# Reading a Basic Helical Surface: A Minibinder Against a DUF7344 Domain

## The site and the starting design

How does a small protein hold a surface that is crowded with positive charge but also has greasy and aromatic patches? Acidic side chains can answer the arginines and lysines, but the patches between them need shape and bulk, and the target has acidic residues of its own that repel a misplaced negative charge. That is the problem posed by this site on the DUF7344 domain-containing protein from Halobacteria. The binder is an 88-residue minibinder.

Target sequence: MIMLDEQLDILSDARRRDLLLALSNETPRTVRTNTAAIQRTEERRDATRMYHIHLPKLEDCGYICWNKETERVTKGPKFAEIQPLLELVTEYEEEYLDSVSPCDSL

Starting binder sequence: SYYRDRYLYILDELKKKGFNKSRADDLIKLGNEAKDYEEIEFAFEIVLETLNDDYPGEKVFDDLRREIRSILKDLRKEVKKEKAARSN

A model of the two together, with the target as the first chain:
């Protein structure tokens, strides 16, 4: 019960889902978090949230290993534990949300 | 500047109350790099989100959470003024 709540919280953010899915296909991944060369405000904010929020959250739960110096991310020791739910959520998103995206109905 | 001074004070207080020192030092750097009201507002948002993620419900941080929320309310007004003043 507590683990499911943790996994649902982790998977509630699209950036975290995208990273975990990318790691399923290809590892290691370089995740740019250094903003010194980033000029677009939106890109700088995304990199800042990745550095301060997303990568620490994923690492603290054991789903990734993160090397801040090299900006490399690999699967963590618990990655296999979240992978089934990740696949389920991703499949649901592809089958039901992306193909029927009626944002106007709200 | 006033908001940067408040930001740095809050991070020092967080460290005294047991907030992770390495994470706090990273957040101090973020605040020191902020160039306008919008960037310091964003830094405060990151601090508050980090507090809620890493220390959920820890009462020792409640006063500081409340202070950050109050500052964000005021900062959002300043950001709106700042954006309205830009004619680019």
């Amino acid at each position: 019960m507590i683990m499911l709540d943790e996994q649902l919280d982790i998977l509630s953010d699209a950036r975290r889902r995208d990273l975990l899915l990318a790691l399923s296909n290809e590892t290691p991944r370089t995740v740019r978090t250094n903003t010194a060369a980033i000029q677009r405000t939106e890109e700088r904010r995304d990199a800042t949230r990745m550095y301060h929020i997303h990568l620490p959250k994923l690492e603290d739960c054991g789903y990734i290993c993160w090397n801040k110096e090299t900006e490399r991310v690999t699967k963590g020791p618990k990655f296999a534990e979240i992978q089934p739910l990740l696949e389920l959520v991703t499949e649901y998103e592809e089958e039901y949300l992306d193909s029927v995206s009626p944002c106007d109905s709200l | 500047s006033y908001y940067r001074d408040r930001y740095l004070y809050i991070l020092d207080e967080l460290k005294k109350k047991g907030f992770n020192k390495s994470r706090a030092d990273d957040l101090i750097k973020l605040g020191n790099e902020a160039k306008d009201y919008e960037e310091i507002e964003f830094a405060f948002e990151i601090v508050l989100e980090t507090l809620n993620d890493d220390y959920p419900g820890e009462k020792v941080f409640d006063d500081l959470r409340r202070e950050i929320r109050s500052i964000l309310k005021d900062l959002r007004k300043e950001v709106k003024k700042e954006k309205a003043a830009r004619s680019n």

The structures are models, and each verdict on binding comes from a score predicted for the interface; nothing here has been measured.

The target offers mostly helical residues: Arg16, Arg45, Thr48, Arg49, Tyr51, His52, Ile53, Pro56 and Lys57, with Lys68 in a loop. The binder meets them with helices 2 and 3. From helix 2, binder Arg23 hydrogen-bonds to the backbone of His52, Asp26 pairs with Lys68, and Leu27 and Leu30 lie against His52 and Thr48. From helix 3, Glu38, Glu39, Glu49 and Asp53 form salt bridges with Arg45, Arg44, Arg49 and Lys57. Phe42 and Ile46 fill the space between, while Asp54 sits near target Asp60, a like charge.

## The hydrophobic centre and its polar rim

Q: The first mutant carries two changes, leucine 27 to proline on helix 2 and phenylalanine 42 to proline on helix 3. What happens?

A: It ranks far lower than the starting design, which remains the best design so far. Leu27 had rested on target His52, and Phe42 on Arg45, Thr48 and Arg49; with both prolines, the model no longer places the binder reliably. Proline tends to break helices, which probably matters here, though the pair cannot show which change does more harm.

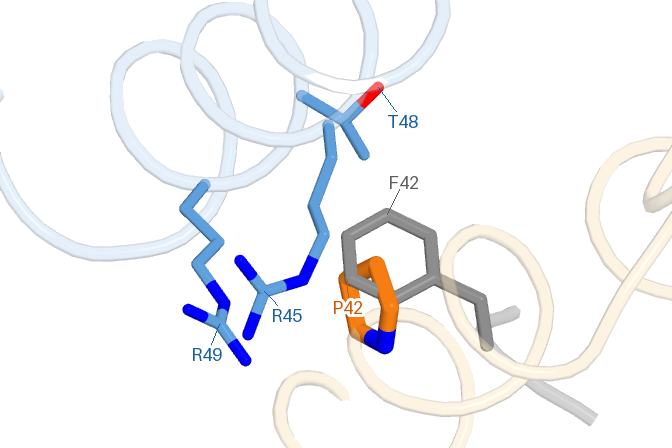
Phenylalanine 42 to proline, with the old side chain gray, the new one orange and target residues Arg45, Thr48 and Arg49 blue. Here and below, any dashes link polar atoms that lie close in one sampled model; the description keeps to bonds found in a majority of the models.

Q: Next, arginine 23 to methionine on helix 2 is paired with aspartate 54 to asparagine near the end of helix 3. Does the mutant gain?

A: It scores about level, so the starting design stays in place. Met23 loses the hydrogen bond to the backbone of His52 and keeps only light contact with His52 and Pro56. Asn54 no longer sets a negative charge near target Asp60. Neighbouring Asp53 trades its salt bridge with Lys57 for a hydrogen bond from its own backbone to that residue. A loss at one position may be offsetting a gain at the other, but the pair cannot settle it.

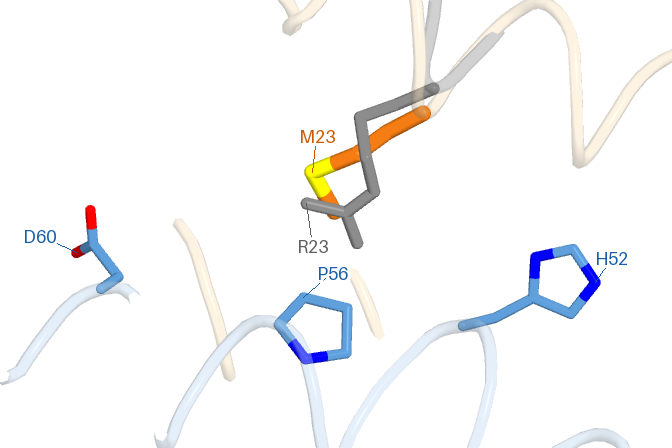
Arginine 23 to methionine, shown with target residues His52, Pro56 and Asp60.

Q: Leucine 27 and phenylalanine 42 both change again, this time each to tyrosine. Can a larger or more polar ring serve at these places?

A: Not as a pair: the mutant is far inferior by the score, and the starting design is kept. Once more the model finds no dependable placement, so the contacts with His52, Arg45, Thr48 and Arg49 cannot be counted on. Tyrosine is compatible with a helix, so helix breaking is not the only way to fail here. The added bulk at 27 or the added hydroxyl at 42 may be poorly tolerated; the contacts do not say which.

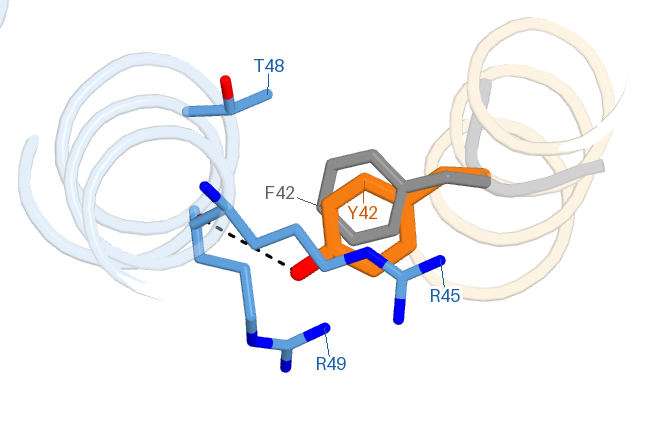
Phenylalanine 42 to tyrosine, shown with target residues Arg45, Thr48 and Arg49.

## The tail and the acidic edge of helix 3

Q: What does serine 87 to alanine do, near the end of helix 4?

A: The prediction hardly moves, and the starting design stands. Neither side chain has a steady contact with the target, which fits the flat result.

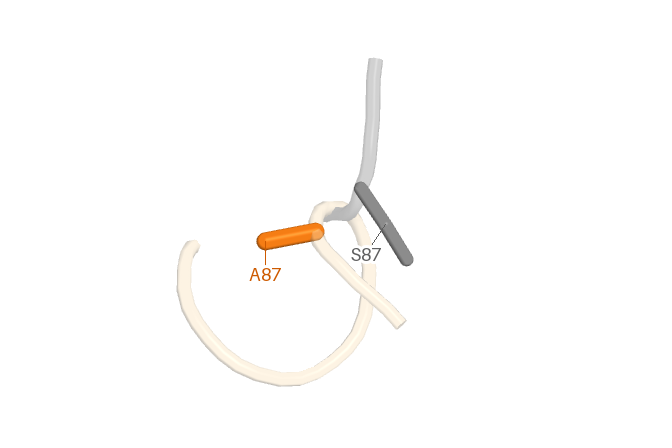
Serine 87 to alanine, with no target residue close enough to be drawn.

Q: Glutamate 39 to aspartate, on helix 3, keeps the charge but shortens the side chain. Is the length important?

A: The mutant ranks about the same, and the best design so far does not change. Glu39 had a salt bridge with target Arg44; Asp39 loses it and only grazes Arg45. The shorter reach probably explains the lost bridge, whose absence costs little in the prediction.

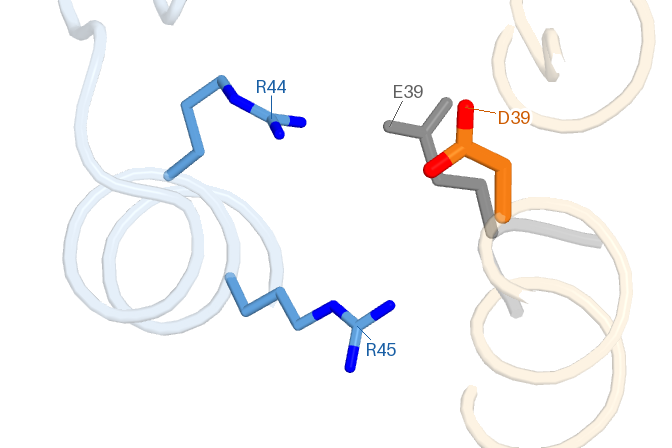
Glutamate 39 to aspartate, shown with target residues Arg44 and Arg45.

Q: Aspartate 54 now changes alone, to serine. How does the mutant fare?

A: It comes out ahead in the prediction and becomes the best design so far. Asp54 had been a like charge close to target Asp60; Ser54 is neutral and touches Lys57 only lightly. Elsewhere, Asp53 gains a salt bridge with Arg16 and contact with Ile53, Leu30 reaches His52, and Glu39 loses its bridge to Arg44. Relief of repulsion is a likely contributor, although asparagine, tested beside the change at Arg23, brought no gain.

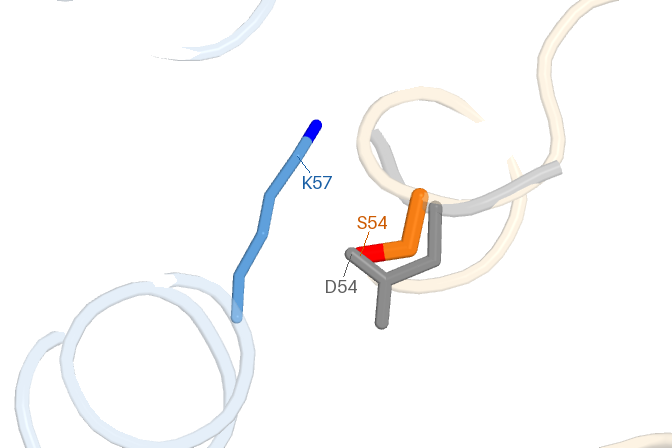
Aspartate 54 to serine, with the old binder laid onto the new pose and target residue Lys57 shown.

## Between helices 2 and 3

Q: On that new background, leucine 30 to glutamate on helix 2 is joined by glutamate 41 to arginine on helix 3. Does moving charge around help?

A: The score stays roughly where it was, so the serine 54 design is retained. Leu30 had lain against Thr48 and His52; Glu30 keeps His52, adding a hydrogen bond, but loses Thr48. Arg41 brings a positive charge close to target Arg45, while Glu45 gains a salt bridge with Arg49. These mixed effects may cancel.

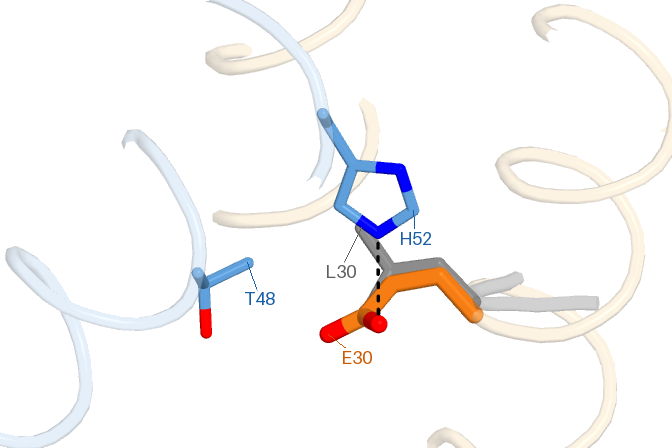
Leucine 30 to glutamate, shown with target residues Thr48 and His52.

Q: Lysine 35 to glutamine, in a loop, comes with isoleucine 46 to valine on helix 3. What follows from this pair?

A: A predicted gain, and this mutant becomes the best design so far. Position 35 has no steady target contact before or after. Ile46 had touched Thr48, Arg49 and His52; Val46 sits against His52 and Ile53 instead. The smaller side chain may fit better beside Ile53, but the two changes were never separated.

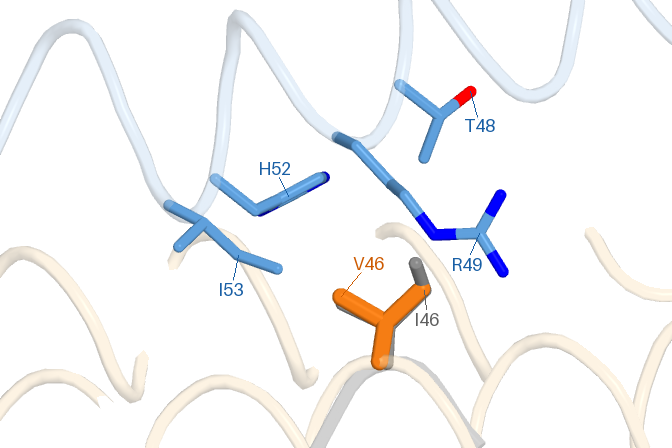
Isoleucine 46 to valine, shown with target residues Thr48, Arg49, His52 and Ile53.

## The helix 2 face over His52

Q: Leucine 27 to histidine is tried by itself. Does this position accept a polar ring?

A: It does, with no real shift in rank, and the best design so far stays. His27 still rests on target His52, as Leu27 did. Asp53 also moves out of the neighbourhood of Asp9, a like charge, without a visible benefit. Contact retained with His52 probably accounts for the tolerance.

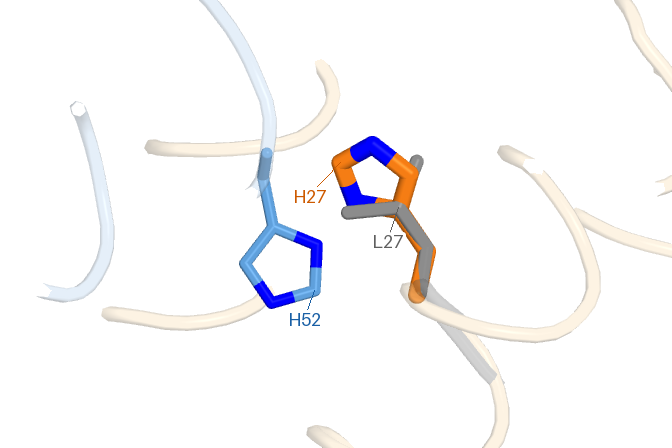
Leucine 27 to histidine, shown with target residue His52.

Q: Serine 87 to alanine returns on the improved background. Does the context alter its effect?

A: No, the mutant is again on a par with its parent, which is kept. The position still has no steady contact with the target.

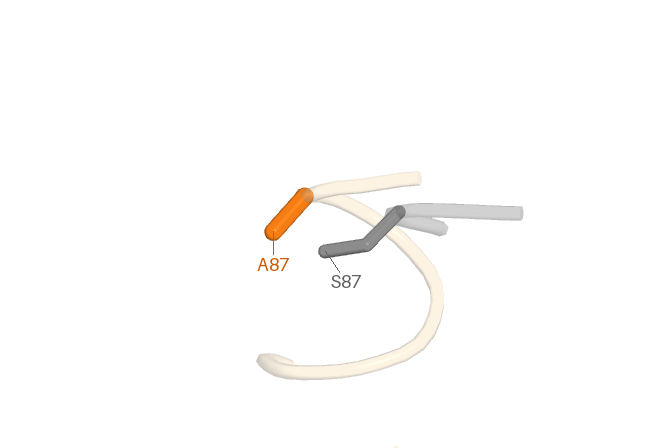
Serine 87 to alanine on the newer background, with no target residue close enough to be drawn.

Q: What if leucine 30 becomes lysine, a positive charge facing a basic surface?

A: The outcome is practically unchanged, and the parent design remains. Lys30 still lies along Thr48 and His52, perhaps through the greasy part of its long chain. Asp53 loses its contact with Lys57 and its closeness to Asp9.

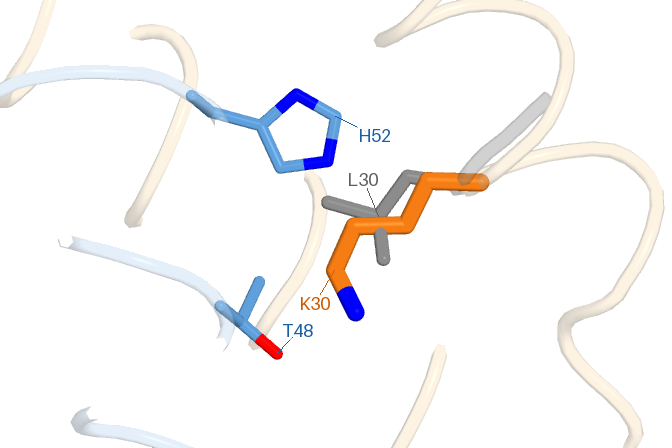
Leucine 30 to lysine, shown with target residues Thr48 and His52.

Q: Leucine 27 to histidine reappears, now with glutamate 33 to alanine, also on helix 2. Does the second change matter?

A: The pair is neither superior nor inferior by the score, so nothing is carried forward. His27 again keeps to His52, and position 33 has no steady target contact in either form. Asp53 loses the same two features as in the lysine 30 mutant, with little apparent effect.

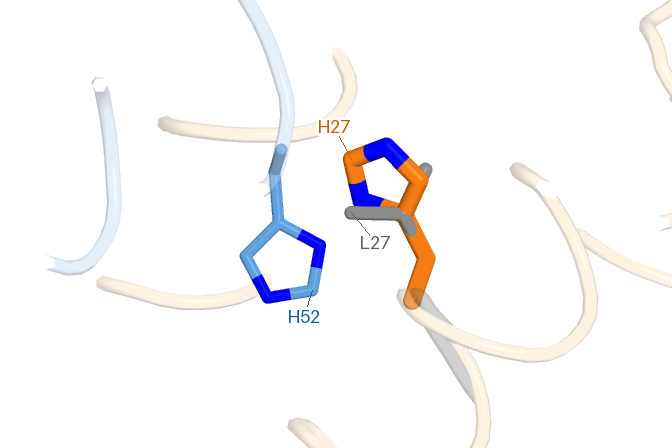
Leucine 27 to histidine, from the mutant that also changes glutamate 33, shown with target residue His52.

## Helix 1, helix 4 and the start of helix 2

Q: Lysine 17 to arginine, on helix 1, keeps the positive charge. Any effect?

A: Essentially none, and the best design so far holds. Neither residue steadily meets the target.

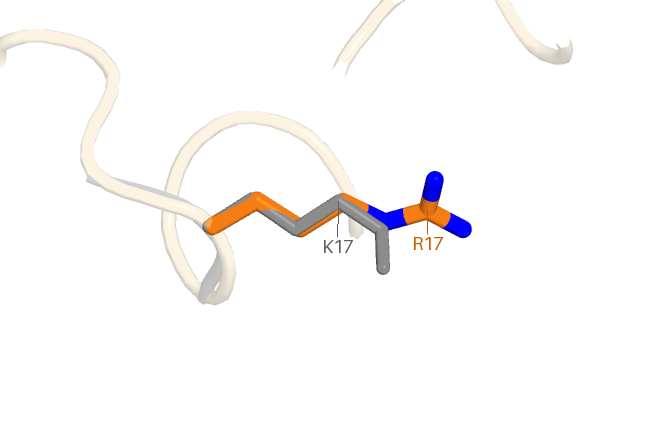
Lysine 17 to arginine, with no target residue close enough to be drawn.

Q: Lysine 59 to glutamate, on helix 4, reverses a charge. Does a basic target reward it?

A: The prediction stays level, and the parent is kept. With no steady contact from either side chain, the new negative charge is probably too remote to help much.

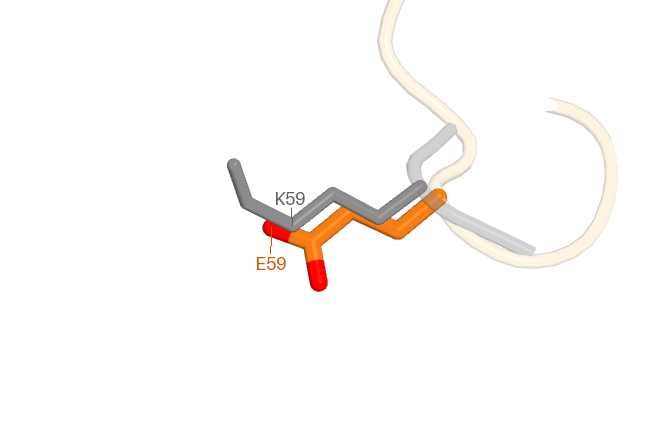
Lysine 59 to glutamate, with no target residue close enough to be drawn.

Q: Serine 22 to lysine sits at the start of helix 2. Is the added charge useful?

A: The mutant ranks alongside its parent, which stays. Ser22 had brushed target Lys68; Lys22 does not keep that touch, plausibly because like charges repel. Asp53 also loses its contact with Lys57.

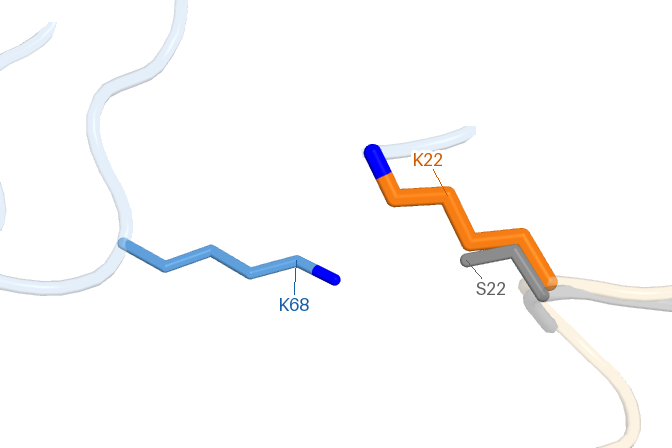
Serine 22 to lysine, shown with target residue Lys68.

Q: Lysine 15 to isoleucine, on helix 1, swaps charge for grease. Does that add grip?

A: There is no meaningful difference, and the parent remains the best design so far. Position 15 has no steady target contact with either residue.

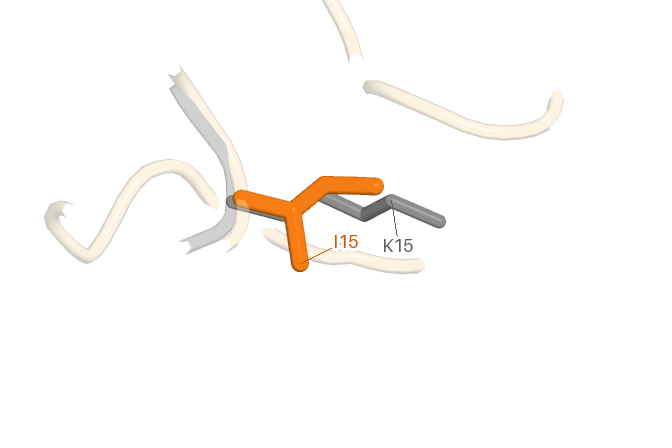
Lysine 15 to isoleucine, with no target residue close enough to be drawn.

## The final interface

The best design overall is the starting binder with aspartate 54 to serine, lysine 35 to glutamine and isoleucine 46 to valine. It ranks far higher than the start, with a confidently modelled interface.

Final binder sequence: SYYRDRYLYILDELKKKGFNKSRADDLIKLGNEAQDYEEIEFAFEVVLETLNDSYPGEKVFDDLRREIRSILKDLRKEVKKEKAARSN

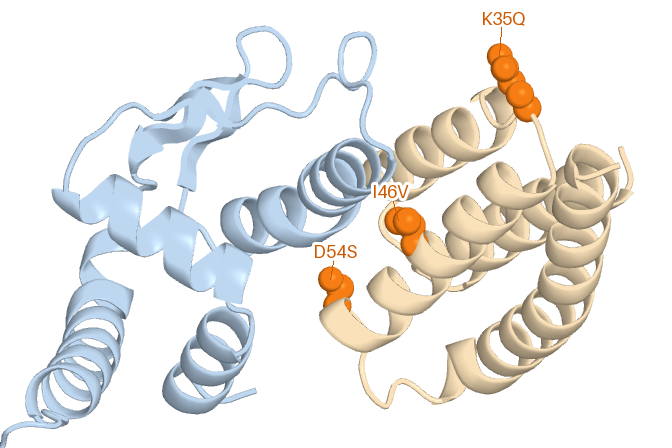
The whole final complex, with the target pale blue, the binder pale orange and the side chains that differ from the start as orange spheres.

## What this target wants from a binder

The predictions favor a greasy centre framed by acids. Phe42 covers Arg45, Thr48 and Arg49, and is best left alone: both mutants that altered it collapsed, though Leu27 changed each time. Position 27 needs contact with His52, which leucine or histidine supplies; proline and tyrosine appeared only in those failed pairs. Position 30 accepts leucine or lysine, and glutamate in company with another change. At 46, valine is favored, with the caveat that glutamine 35 came with it.

Around that centre, Asp26, Glu38, Glu49 and Asp53 pair with Lys68, Arg45, Arg49, and Arg16 and Lys57. None of these four was varied, so their value is inferred from contacts alone. Glu39 looks less critical. Arg23 holds the backbone of His52, but its one test was paired and inconclusive.

Negative charge helps only where it faces a basic residue: near Asp60, the small, neutral serine 54 is preferred to aspartate. Changes far from the target, on helices 1 and 4, scarcely move the prediction.